A site made of an exposed strand edge and a hydrophobic patch bordered by charges poses a double problem: a binder must pair with the backbone and cover the patch without stranding polar groups away from water. Here the site belonged to UPF0102 protein DDW79_02590 from Chloroflexota, and its partner was a 78-residue minibinder. Every structure was computed and every binding outcome inferred from those models, with nothing measured.

Target sequence: MGTKKQELGRWGEQVASDYLSQKGYEIIGRNIQTPHGEIDILASLEQTLIFIEVKTRTNTLYGDPENSITSRKLIHMEESAGYYIQNTEYTGTWQCDVIAILKLATKPHEIVHFENVIS

Starting binder: EPEIYTLTLDNGTTITFTIDNFEDAIYLAYRFFWILFGDPNDPDGDPDDPPDQRRLFRDFLRALDRLYKRFKEERRRQ

A model of the two together, with the target as the first chain:
């Protein structure tokens, strides 16, 4: 799991950040640590605070047994967002998003943006 | 130039596709939806899972089917 996986994750976060910026989001921070987990990207759009998890893959073949932890991951996203909101005393609207990115060797990458996944 | 498509589900979740290869983007969305919201066929589901999980997945599949038909119709005119 060495340096290549870390490089892919860093690339994916940058791609997601650029995607969000091009759509008018303001990037507030990246890789924000909380006791409940890491917030990959924190952004804002039209007075709404958006907590983003980024997922990057290099192929469409998914036989990964890690699927069994999906509900737990959404819980961790909500808890991390809640921690941040309490500690900054933010009172506005907010939501949690996931950005999924497929990195392709000879084609442009593909992006799917799941908005408001915890509702 | 890639195209952008947006789906909105009954629970308020919105899915936006930035597509250069439609079929790859659809498979990615399907796989990540399953990862995010769980397998609706899992008999041992988490007791904290939302009660509408099966309905949400069916709503997603109907929305995808409509998107796919629209995409296919646009290509046929070319």

At the start, the binder's second strand paired with target residues Ile111 to Glu115, while its first helix lay across the target's sheet. A script made each variant from the template, meaning the best design so far. All substituted residues belonged to the binder.

Glutamate in place of Thr16, alanine in place of Phe17 and glutamate in place of Asp20 gave a far worse predicted binder. The originals had contacted the target's His113 and Glu115, Val112, and Pro108 and Glu110, respectively. No reliable complex emerged, so lost packing and repulsion from the target's glutamates remained only possible causes.

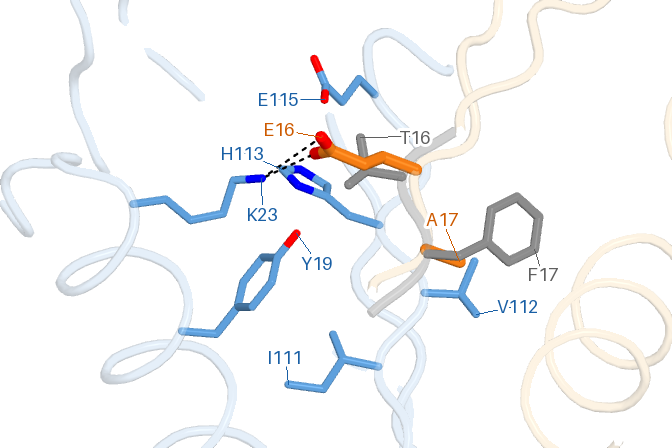
Glutamate in place of Thr16 and alanine in place of Phe17 near target Val112, His113 and Glu115, with old side chains gray, new ones orange and target residues blue. Only one of the repeated predictions is pictured each time, with dashes for its possible hydrogen bonds; the discussion ignores those that don't recur across predictions.

Predicted binding strength with glutamine in place of Thr18, threonine in place of Asp20 and lysine in place of Trp34 was higher than for the template. Gln18 kept the backbone bond to target Ile111 and added packing against it and target Tyr19. Thr20 gained a hydrogen bond to target Glu110, plausibly suiting that acid better than aspartate had, while Lys34 made no lasting contact. All three were carried forward, their shares unresolved.

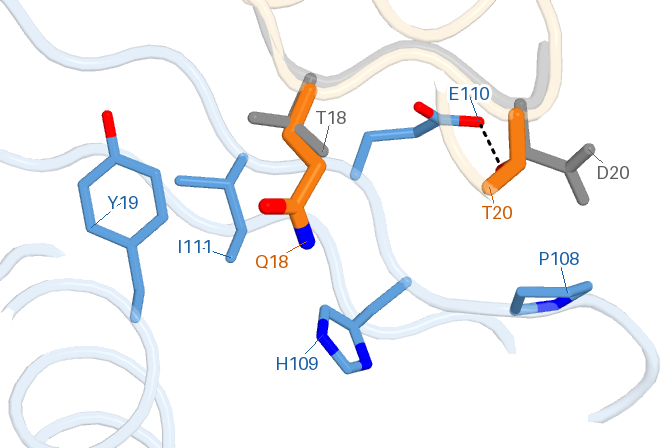
Threonine in place of Asp20 and glutamine in place of Thr18, near target Tyr19, Glu110 and Ile111.

For valine in place of Asn11, leucine in place of Phe17 and valine in place of Ile35, the prediction was reduced binding. Position 11 still grazed target Ser119, and Leu17 still rested on target Val112. Position 35 traded the target's Ile69 for its Thr70. These contacts did not clearly explain the decline.

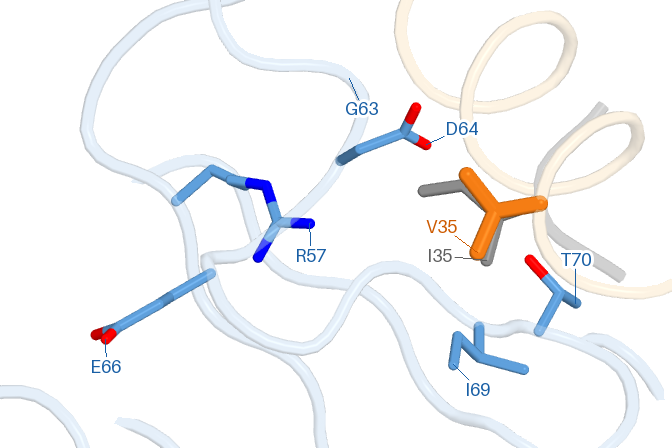
Valine in place of Ile35, near target Ile69 and Thr70.

Built into the template, lysine in place of Leu36 greatly loosened modelled binding. Leucine had lain against target Ile69 and Phe114, whereas lysine reached target Leu74 and Val117, and polar links elsewhere disappeared. A charge probably suited this hydrophobic patch poorly.

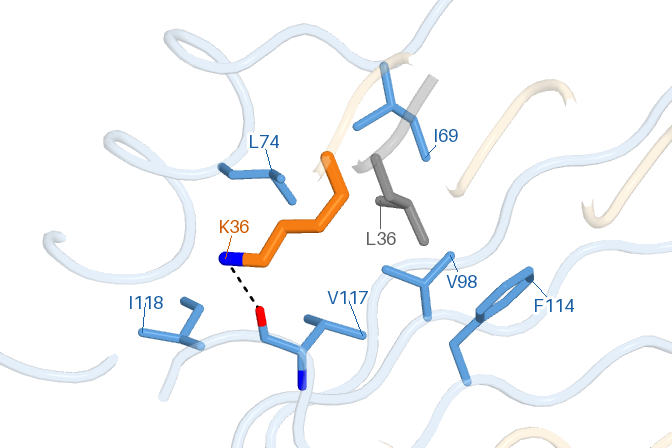
Lysine in place of Leu36, near target Leu74, Phe114 and Val117.

As a result of serine in place of Thr13, much predicted affinity was lost. Serine kept the hydrogen bond to the backbone of target Asn116, but the binder's Gly12 lost its own bond to that residue. Threonine's branched side chain favors extended strands and may have steadied this segment.

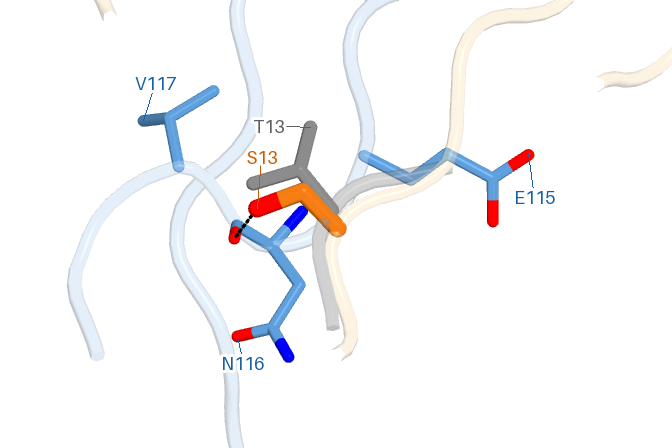
Serine in place of Thr13, near target Asn116.

With valine in place of Ile4, the binder was expected to grip about the same. Both side chains only brushed target Lys23, so the missing carbon probably mattered little. The template stayed unchanged.

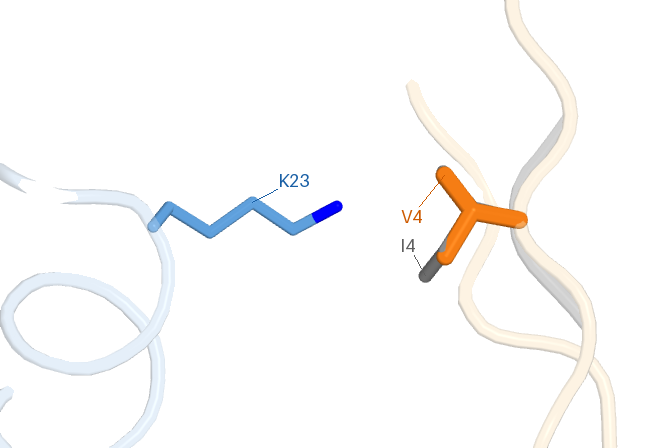
Valine in place of Ile4, near target Lys23.

Tyrosine in place of Phe17 made a far worse binder by prediction. Phenylalanine had sat against target Val112, and the variant could not be placed reliably. Its added hydroxyl may have lacked room or a hydrogen-bonding partner in these nonpolar surroundings.

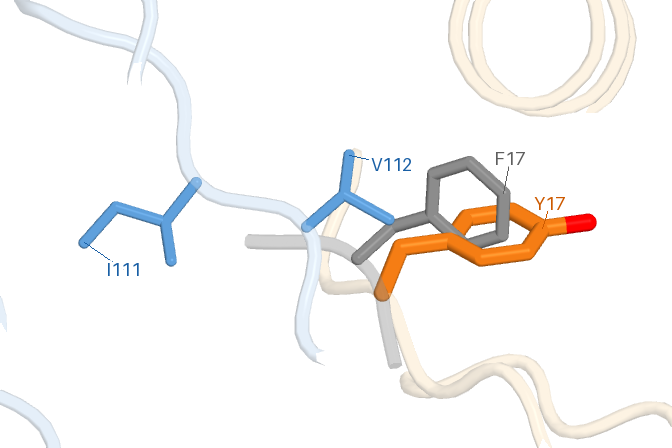
Tyrosine in place of Phe17, near target Ile111 and Val112.

Computed binding strength with tyrosine in place of Phe33, aspartate in place of Ile35 and glutamate in place of Asp46 was lower than the template's. Tyr33 settled against target Phe114, Glu46 found no steady partner, and position 35 exchanged packing against target Ile69 for a salt bridge with target Arg57. That bridge may not have repaid the cost of stripping water from a charge, though no substitution was isolated.

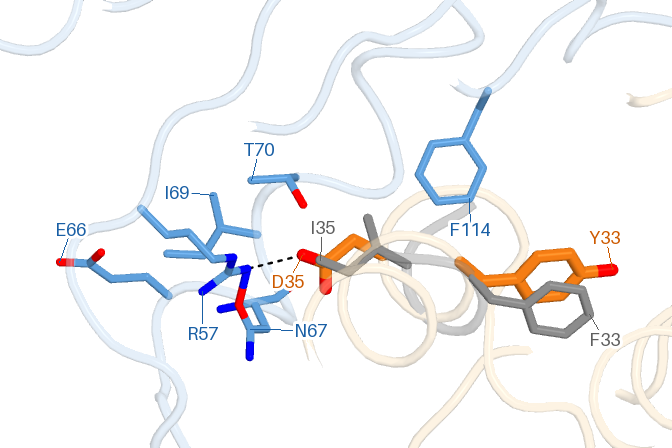
Aspartate in place of Ile35 and tyrosine in place of Phe33, near target Arg57, Ile69 and Phe114.

For glycine in place of Asn11, isoleucine in place of Thr16 and lysine in place of Leu28, the prediction was sharply reduced binding. Thr16 had hydrogen-bonded to target Glu115, and Leu28 had covered target Ala100, Ile101, Leu102 and Val112. A charge in that hydrophobic cluster was a likely cause, but no trustworthy complex remained to inspect.

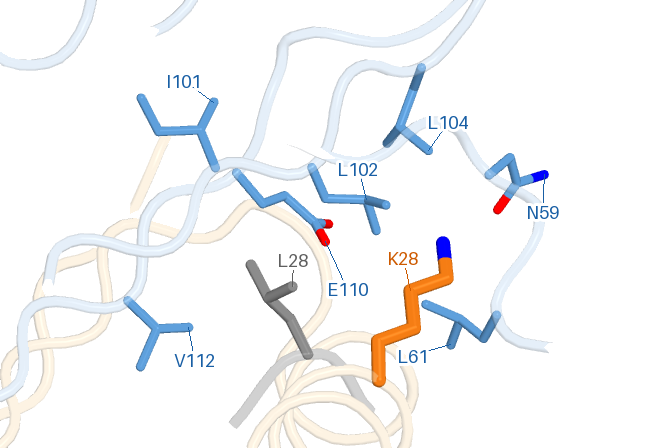
Lysine in place of Leu28, near target Ile101, Leu102 and Val112.

Introduced into the template, valine in place of Ile19 tightened predicted binding. Valine packed against target Glu110, which isoleucine had scarcely reached, while the binder's Asp24 and Leu28 stopped doing so. The binder's Phe37 also regained contact with target Val117, suggesting that the smaller side chain let the interface resettle. Val19 joined the template.

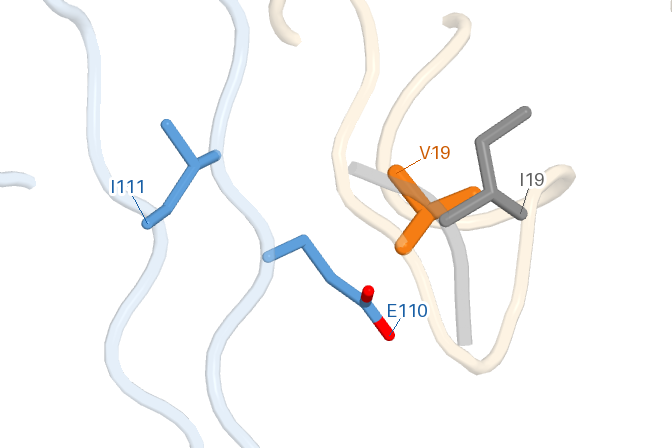
Valine in place of Ile19, near target Glu110 and Ile111.

As a result of leucine in place of Phe17, alanine in place of Tyr27 and glutamine in place of Arg70, predicted affinity hardly moved. Leu17 still met target Val112, Ala27 still met target Thr60, and position 70 stayed out of steady contact. Neither aromatic ring appeared essential, but the variant was not adopted.

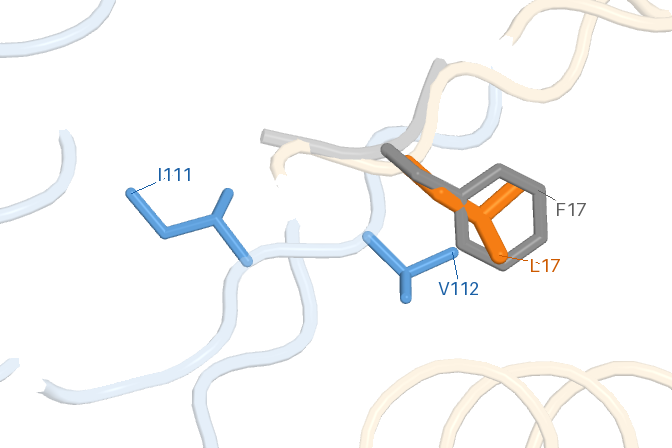
Leucine in place of Phe17, near target Ile111 and Val112.

With phenylalanine in place of Tyr27, alanine in place of Phe32 and lysine in place of Leu36, the modelled grip was far worse. No dependable arrangement was found. Phe32 had spanned target Lys55, Arg57, Ala100 and Phe114, so alanine may have left a cavity, although Lys36 had already been damaging alone.

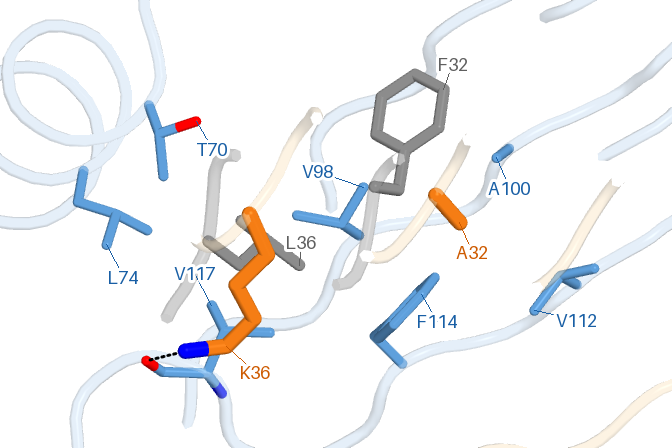
Lysine in place of Leu36 and alanine in place of Phe32, near target Val98, Ala100 and Phe114.

Leucine in place of Phe17, glycine in place of Ala25 and leucine in place of Arg31 gave a better predicted binder. Arg31 had hydrogen-bonded to the backbone of target Tyr62 but sat near the like charge of target Arg57. Leu31 instead lay against target Thr60 and Asn67, while Leu17 and Gly25 touched the target only lightly. Relief of repulsion was a plausible but unisolated cause, and all three entered the template.

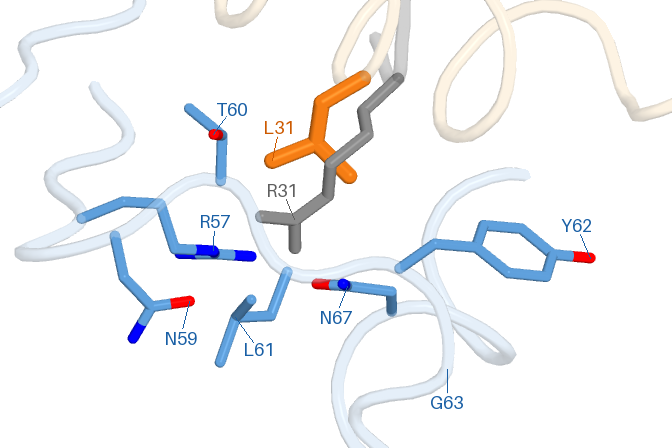
Leucine in place of Arg31, near target Arg57, Thr60 and Asn67.

Expected binding strength with isoleucine in place of Asp10, alanine in place of Leu31 and isoleucine in place of Phe32 was about level with the template, which was retained. Ile10 had no steady partner and Ala31 made little contact. Ile32 lost target Lys55 and Arg57 but kept target Ala100 and Phe114. New packing on the latter by the binder's Thr13, Phe33 and Phe37 may have compensated.

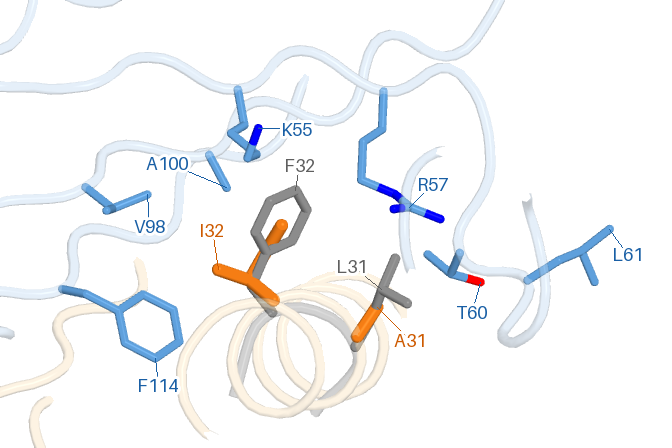
Isoleucine in place of Phe32 and alanine in place of Leu31, near target Thr60, Ala100 and Phe114.

For aspartate in place of Asn21, asparagine in place of Asp48 and glutamine in place of Arg70, the prediction was essentially unchanged binding. Asp21 added a salt bridge to target Lys107, Asn48 kept the contact with target Ile75, and Gln70 remained unengaged. Water may have blunted the bridge's value. None was carried forward.

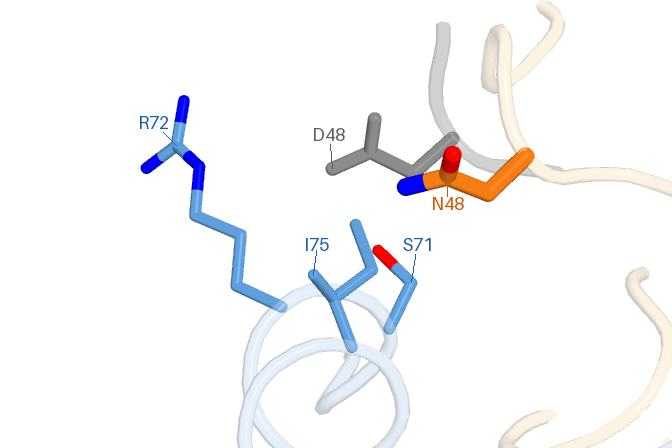
Asparagine in place of Asp48, near target Ser71, Arg72 and Ile75.

Built into the template, histidine in place of Tyr27, methionine in place of Phe32 and asparagine in place of Asp39 roughly preserved computed binding. His27 still met target Thr60, and Asn39 merely grazed target Ile69. Met32 retained target Lys55, Ala100 and Phe114, suggesting that a flexible hydrophobic chain could stand in for the ring. The template was kept.

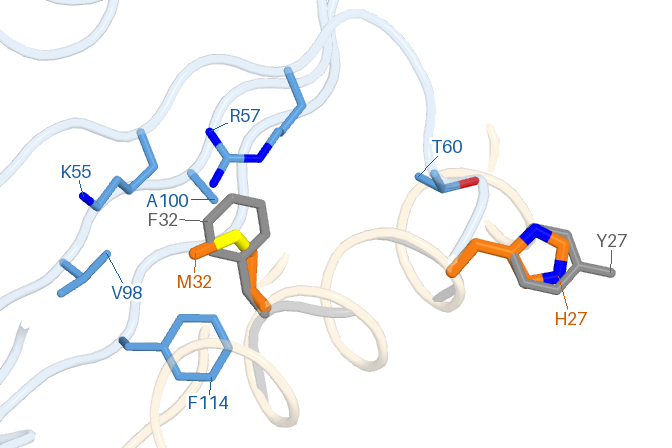
Methionine in place of Phe32 and histidine in place of Tyr27, near target Thr60, Ala100 and Phe114.

The best design carried Leu17, Gln18, Val19, Thr20, Gly25, Leu31 and Lys34. Its interface was modelled with confidence, and it was predicted to bind far better than the start.

Final binder: EPEIYTLTLDNGTTITLQVTNFEDGIYLAYLFFKILFGDPNDPDGDPDDPPDQRRLFRDFLRALDRLYKRFKEERRRQ

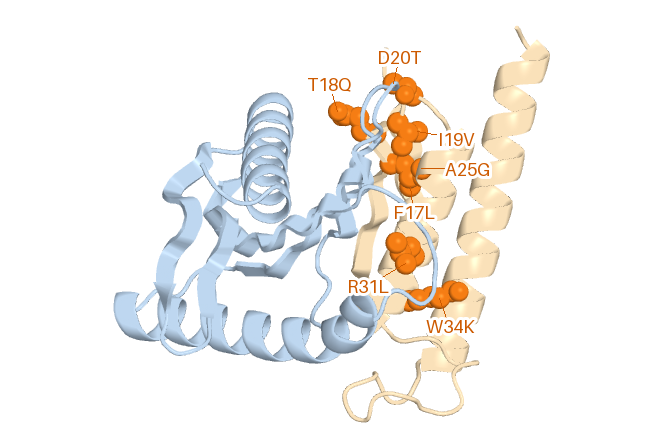
The whole final complex, with the target pale blue, the binder pale orange and side chains that differ from the start as orange spheres.

The predictions favored a binder strand paired along target Ile111 to Glu115, with threonine rather than serine at binder position 13 and valine at 19. Position 17 accepted phenylalanine or leucine, but not tyrosine. Neutral polar side chains at 18 and 20, reaching target Tyr19 and Glu110, were favored as part of a group.

On the binder's helix, they favored hydrophobic side chains at 28, 32 and 36 over target Val98, Ala100, Leu102, Val112 and Phe114, with phenylalanine, isoleucine or methionine serving at 32, and an uncharged residue at 31 near target Arg57. They argued against lysine at 36 and, less certainly because other substitutions came along, against charges at 28 or 35, alanine at 17 or 32, and replacing Thr16.